Designing a minibinder for a siderophore-interacting protein

A tryptophan sits on a helix near the N-terminus of the target, a siderophore-interacting protein from Paenarthrobacter histidinolovorans. The starting design, a 77-residue minibinder, lies against this helix and nearby strands and loops. All structures and changes in binding described here are computed, not measured.

Target sequence: MKRNWEGVVLKVMGAKDFTLEVTAREEITPDFLRIHVRDGGLLKVCDLHPTMWIRLWFNDSGKAHQRAYTLVNPDPEAGTFSMDFAMHSGVAADWARTVEAGDTIDATVQGSSFAFPQPTPRRIWVVGDPASLPAINSLLDARGPGGAPVTAWLEYQHDADPSLEIRTSSDDVVTWIPRKRDGAALVEEVCGALTAHTVSVADDFFWVACEASSTRAIVKHLKKELGVDKHRIDALGYWRA

Starting binder: MNRIFFEDEDDGELTIRIKPDEGEKLSKEKIKEKLVKGLRKNGYNNVSLSDLKVVEDEDDDDVVTIKINLDKIKKKK

Structure prediction before any mutation:
Amino acid sequence: MKRNWEGVVLKVMGAKDFTLEVTAREEITPDFLRIHVRDGGLLKVCDLHPTMWIRLWFNDSGKAHQRAYTLVNPDPEAGTFSMDFAMHSGVAADWARTVEAGDTIDATVQGSSFAFPQPTPRRIWVVGDPASLPAINSLLDARGPGGAPVTAWLEYQHDADPSLEIRTSSDDVVTWIPRKRDGAALVEEVCGALTAHTVSVADDFFWVACEASSTRAIVKHLKKELGVDKHRIDALGYWRA
Amino acid sequence: MNRIFFEDEDDGELTIRIKPDEGEKLSKEKIKEKLVKGLRKNGYNNVSLSDLKVVEDEDDDDVVTIKINLDKIKKKK
């Protein structure tokens, strides 16, 4: 069985299923791989949006595990896209390191959505890491001319991670923060900086997509200490330590 | 469009968090009925409404959090 009770729940809740075929594996850095796929018809039936992600199903010793991955360079005409794998944990990393052209993987489309707030925010504050970097680049691409400037903090664990491409404009600011003290360094840097800056709780937008407990801590700070309304925050824990 | 999250096992329980789309409210009772019906149709015949506990999500009032007894899910035949 490629799926378990979680797959049944997703099916009951209206998820769409596809089989992807791997066409190539590309090493961006030793710790960051790009997997190219044929989409199994996904792009013909699912509308694209910025930061779009899908659930991949991995087999770990007979147990099905799902992990979310962002669509990179989707091409509906060709029926192709890529997915970037930041090397964090076992089963997905093992798959990405060993997958060959012609291999297949099942995917489920459920739960991904995003739209920029209207009117255009004064500034978008971003917190992420290599796992969410593909989504951040998608957000930056979709922002377009005249879009809000982005201030981003990106946590990293591998020496080459700060060399990864970030498609910023001249008004954007990016700071790479090494992961230390189980993520506390990122949380302290971000929360301290947000407190020191004059953020606009009414006009700014916050996009937080990093390790789950760090994401939760930053969102709590935004809501409880800074008074940011939940509708100004888009947050999702992309992985768990 | 509802975002669904699955959490690891804790003390023999499984946790599902369902976050509604912007502006949408979720009926806790309808979700439980839908889940039980779907699980039973897919071989989890021992699941009933009483096996699904709705708990408060401490981080988001709009989220419906459901806990399910692991024994009802892992003993499928």

Each candidate is compared with the parent, the best design so far. Mutations are always in the binder.

1. Does the Asp61Glu candidate hold the target as well as the parent does? Yes, it is predicted to hold about as well. Asp61, in a loop, has no steady target contact, and the longer glutamate only grazes target Lys230 while keeping the same charge. The parent stays.

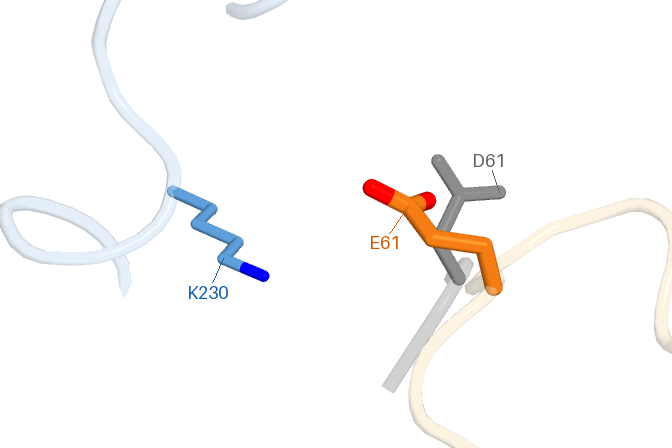
Asp61Glu is shown near target Lys230, with the old side chain gray, the new one orange and target residues blue. Dashes in these pictures mark polar contacts in a single prediction; some don't hold up in repeat predictions, and the text doesn't count them.

2. If we introduce Asn2Phe and Asn42Glu, should we expect the binder to improve? Yes, improvement is expected. On the first strand, Phe2 keeps the backbone hydrogen bond to target Gln110 and adds hydrophobic packing on target Met13. On the helix, position 42 trades contact with target Val8 for packing and a salt bridge with target Lys11. Both could help, though neither is tested alone. This candidate becomes the parent.

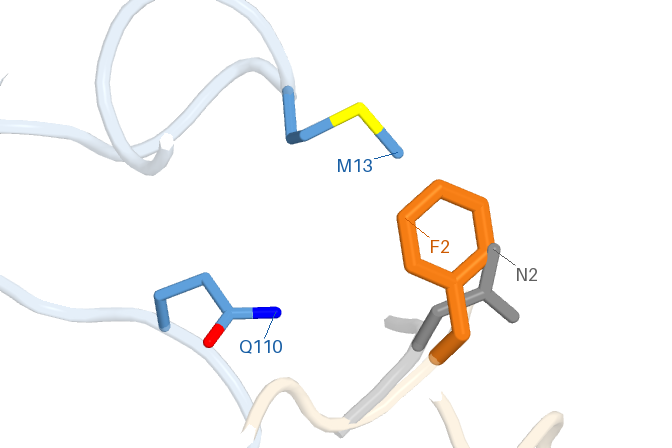
Asn2Phe is shown with target Met13 and Gln110.

3. Does Phe6Tyr hurt or help binding? It is predicted to hurt badly. Phe6, on the first strand, packs against target Glu6, Val9, Leu10 and Gln66, whereas tyrosine keeps no steady contact. The added hydroxyl probably fits poorly in this partly hydrophobic spot. The parent keeps Phe6.

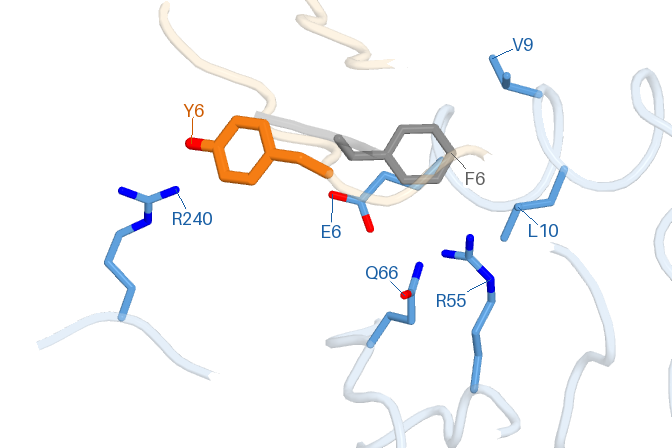
Phe6Tyr is shown with target Glu6, Val9, Leu10, Arg55, Gln66 and Arg240.

4. Does the Ile4Phe candidate keep the parent's grip? No, its predicted hold is weaker. This first-strand position still touches target Met13 and Gln110 and keeps its backbone hydrogen bond to target Arg55, but loses target Leu10. Binder Phe2 also leaves Met13, suggesting that the ring fits less neatly than branched isoleucine. Ile4 stays.

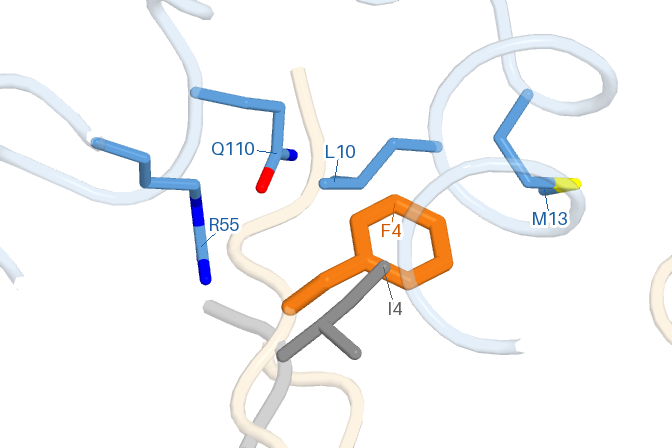
Ile4Phe is shown with target Leu10, Met13, Arg55 and Gln110.

5. Should we expect a better binder from Glu29Asp? Yes, a gain is predicted. Neither acid at this helix position touches the target steadily. Binder Ile4 gains a backbone hydrogen bond to target Gln110, so the effect may be indirect, but the contacts do not show how it arises. Asp29 is carried forward.

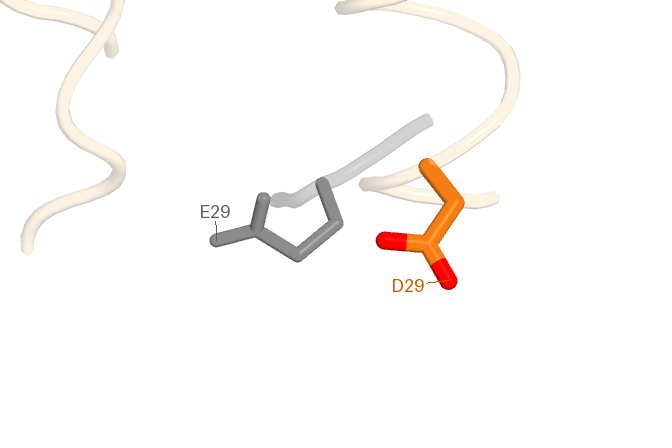
Glu29Asp is shown with no target residue close enough to draw.

6. Do Ile16Val and Leu35Ile together hurt or help? They hurt, with a large predicted loss. On the second strand, position 16 moves from target Val9 to Trp5. On the helix, position 35 gives up target Met13 and only brushes Val9 and Val12. Binder Ile4 also loses its hydrogen bond to target Gln110. Side-chain shape seems to matter here, although the two effects cannot be separated. The parent is unchanged.

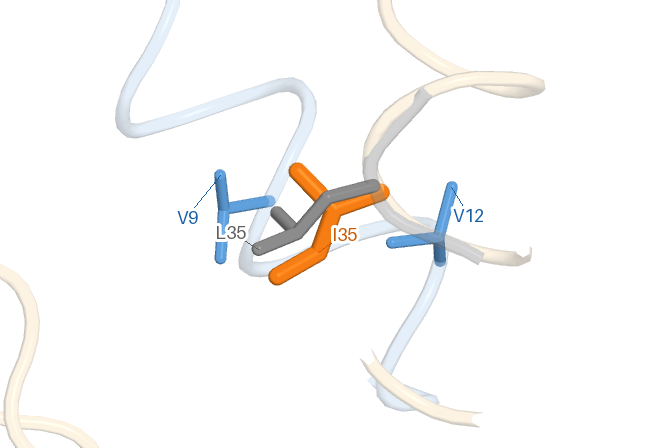
Leu35Ile is shown with target Val9 and Val12, the old binder laid onto the new pose.

7. With Glu9Tyr and Tyr44Thr, does the binder hold on as well as before? Yes, predicted binding is about the same. Loop position 9 makes no steady contact either way, and threonine at loop position 44 packs on target Trp5 as tyrosine does. That contact may not need a ring. Neither mutation is kept.

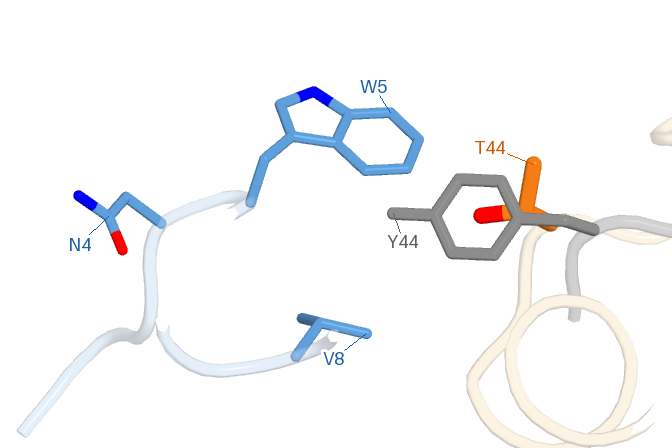
Tyr44Thr is shown with target Asn4, Trp5 and Val8.

8. Would Phe2Tyr with Glu42Trp improve the binder? No, expect a decline. Tyr2 preserves the contacts with target Met13 and Gln110. Trp42 packs on target Val8 and Lys11 but cannot form the salt bridge. Losing that charge pair is a plausible cause, though the hydroxyl on Tyr2 could also contribute. The parent stays.

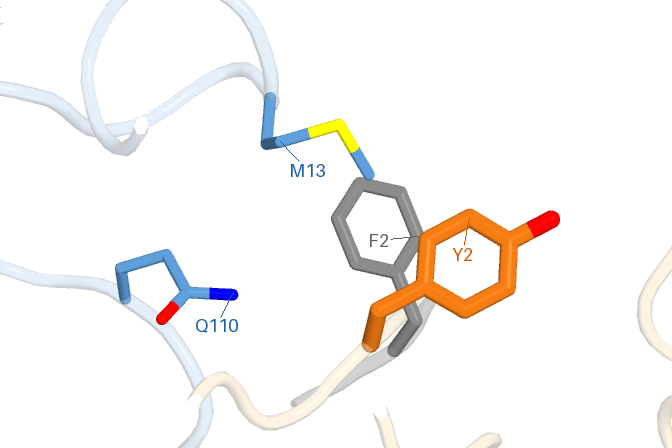
Phe2Tyr is shown with target Met13 and Gln110.

9. What do Glu22Asp and Gly38Asn do to binding? They are predicted to weaken it. Loop position 22 still rests on target His231. On the helix, Gly38 scarcely reaches target Val12, while asparagine packs on it and hydrogen-bonds to its backbone. However, the hydrogen bonds from binder Ile4 to target Gln110 and binder Asp21 to target Ser113 disappear, perhaps outweighing that gain. Both mutations are dropped.

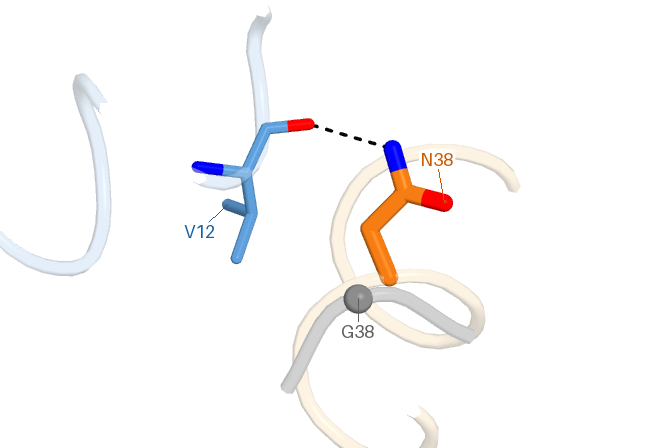
Gly38Asn is shown with target Val12.

10. Does Asp61Glu, made in the current parent, preserve the hold on the target? Yes, the predicted hold is much the same. Asp61 now forms a salt bridge with target Lys230, which glutamate only skims. That particular bridge seems dispensable, at least while the negative charge remains. Asp61 stays.

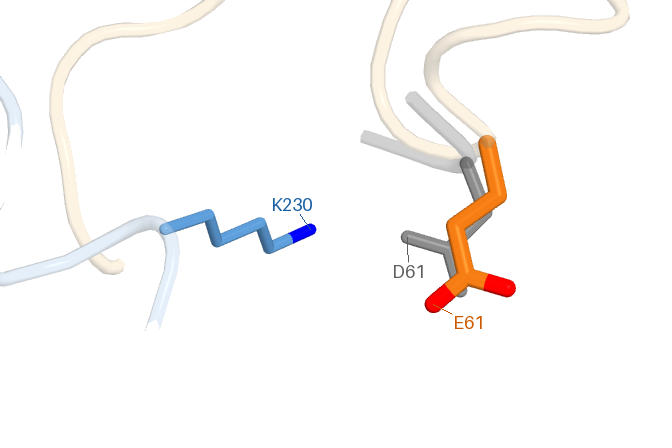
Asp61Glu is shown with target Lys230.

11. If we introduce Leu14Met, should binding improve? No, expect a steep decline. Both side chains pack on target Trp5 from the second strand. Other binder residues gain contacts with the target helix, while binder Ile4 loses its hydrogen bond to target Gln110. Flexible methionine may seat the binder differently, but the contacts hardly explain so large a loss. Leu14 is retained.

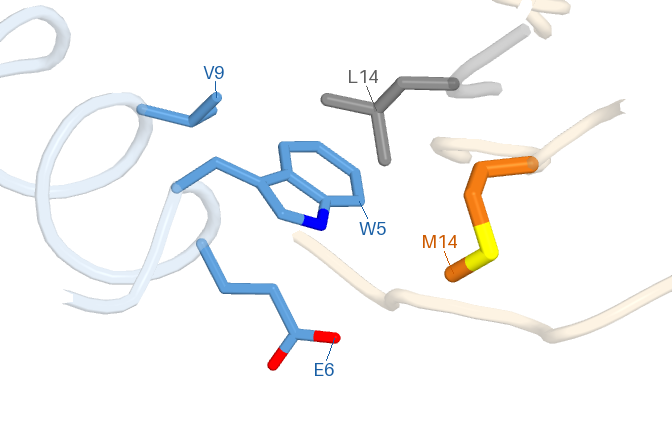
Leu14Met is shown with target Trp5, Glu6 and Val9.

12. Is the pairing of Phe6Tyr and Asp59Asn helpful or harmful? It is predicted to be very harmful. In the parent, Phe6 packs on target Glu6, Val9 and Leu10, and loop residue Asp59 lightly touches target Lys223. The candidate cannot be placed reliably, so its contacts are uncertain. Phe6Tyr alone was already costly and may account for this. The parent stands.

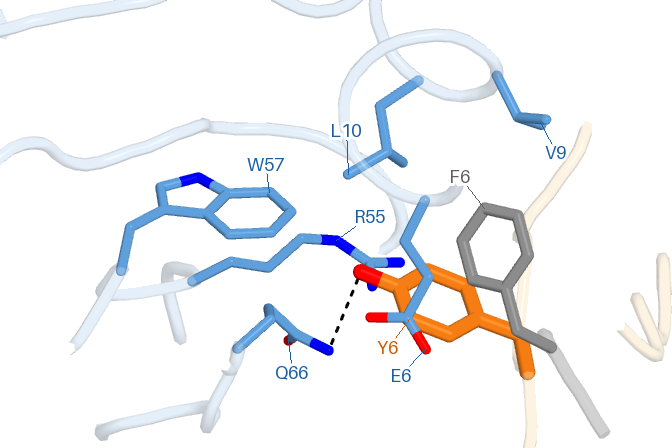
Phe6Tyr is shown with target Glu6, Val9, Leu10, Arg55, Trp57 and Gln66.

13. Does a candidate with Phe5Ile and Glu9Val hold on as well as the parent? Yes, and it is predicted to hold better. First-strand position 5 gives up its packing on target Leu236, and loop position 9 still has no steady contact. Binder Glu22 gains a hydrogen bond to target His231. Isoleucine suits strands and might steady the fold, but the contacts single out neither mutation. This is the new parent.

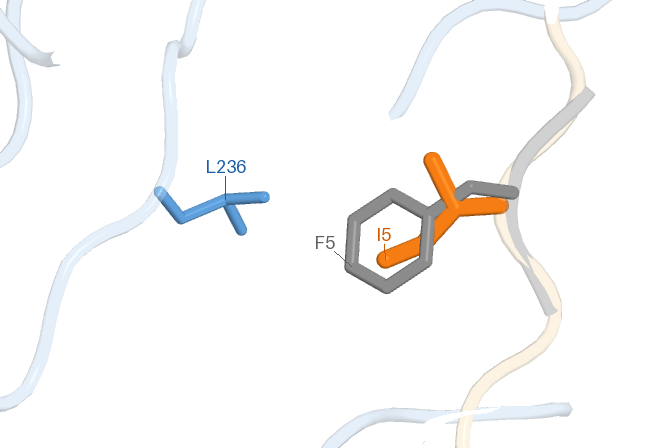
Phe5Ile is shown with target Leu236.

14. Should Met1Gly and Leu39Ile bring an improvement? No, a large drop is expected. Position 1 has no steady contact either way. On the helix, Leu39 grazes target Trp5, Val8 and Val12, while isoleucine packs on Trp5. Binder Phe6 loses target Glu6, which now lies close to binder Glu7. A shift that brings these like charges together may be the cost. Neither mutation is kept.

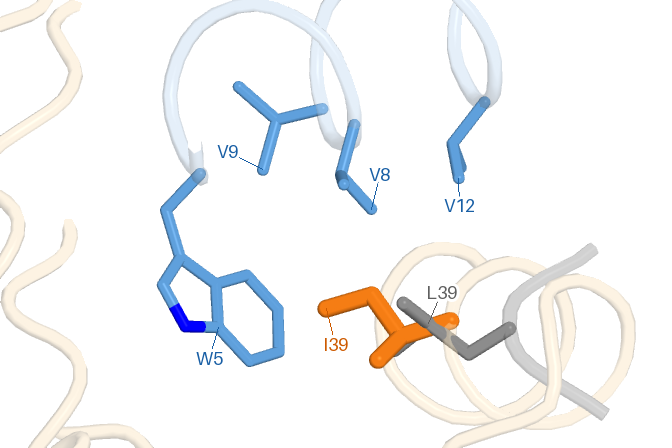
Leu39Ile is shown with target Trp5, Val8, Val9 and Val12.

15. Does Phe6Lys hurt or help? It hurts predicted binding severely. The packing on target Glu6, Val9, Leu10 and Gln66 vanishes, and the lysine lies near target Arg240, another positive charge. As with tyrosine, the result suggests that this position needs a nonpolar side chain. Phe6 remains.

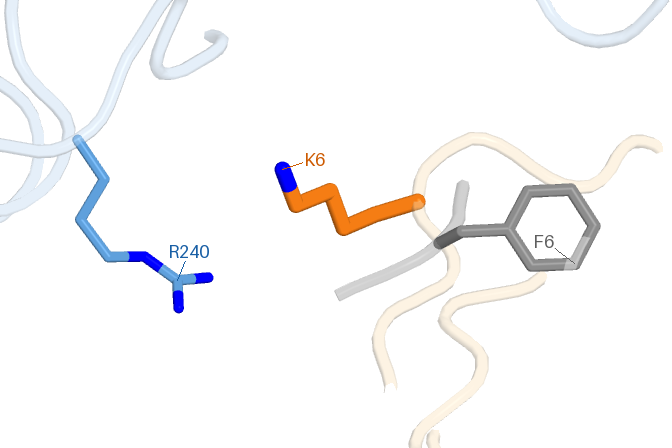
Phe6Lys is shown with target Arg240, the old binder laid onto the new pose.

16. Does the Asp61Phe candidate hold on as well as the parent? No, its predicted hold is far weaker. Both side chains only brush target Lys230, and binder Glu22 loses its hydrogen bond to target His231. These contacts explain little, but since glutamate is tolerated, this loop position may need an acidic or at least polar residue. The parent stays.

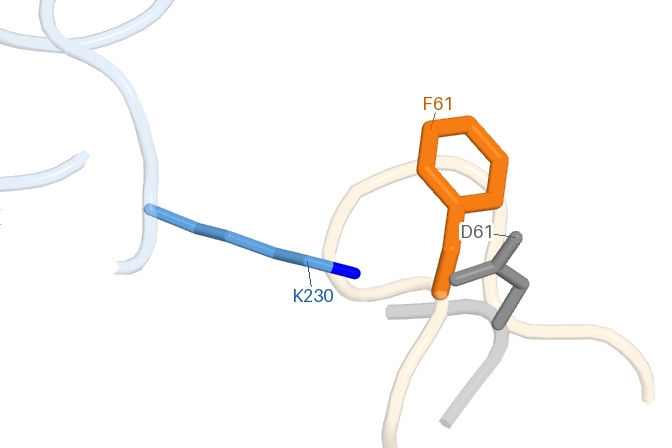
Asp61Phe is shown with target Lys230.

The best design overall is candidate 13, carrying Asn2Phe, Phe5Ile, Glu9Val, Glu29Asp and Asn42Glu. It is predicted to bind far better than the starting design, with a confidently modelled interface.

Final binder: MFRIIFEDVDDGELTIRIKPDEGEKLSKDKIKEKLVKGLRKEGYNNVSLSDLKVVEDEDDDDVVTIKINLDKIKKKK

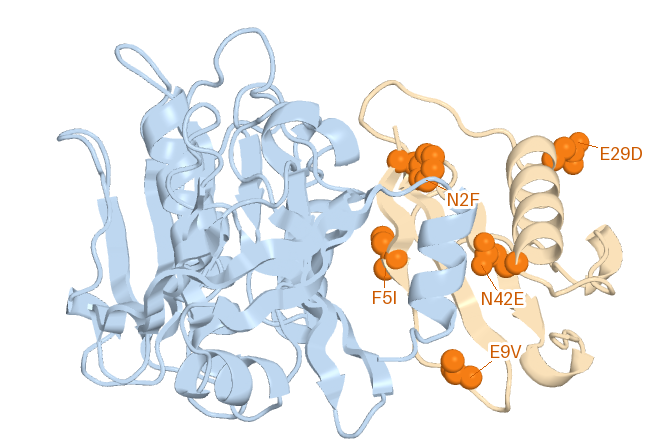
The final complex is shown with the target pale blue, the binder pale orange and side chains that differ from the start as orange spheres.

For this target, the predictions favor a binder strand that lays nonpolar side chains against the N-terminal helix. Binder Phe6 covers target Val9 and Leu10, Ile4 reaches target Leu10 and Met13, and Phe2 joins Leu35 on Met13. The strand's backbone hydrogen-bonds to target Arg55 and Gln110. Binder Tyr44 and Leu70 cover target Trp5, with threonine apparently acceptable at position 44.

Around this core, the predictions favor acidic binder residues: Glu42 by target Lys11, Glu22 by target His231, Asp21 by target Ser113, and Asp60 and Asp62 by target Lys230. They argue against tyrosine or lysine at binder position 6, phenylalanine at 4 or 61, and methionine at 14. Even mild swaps at binder positions 16, 35 and 39 call for caution, although those appear only in paired mutations.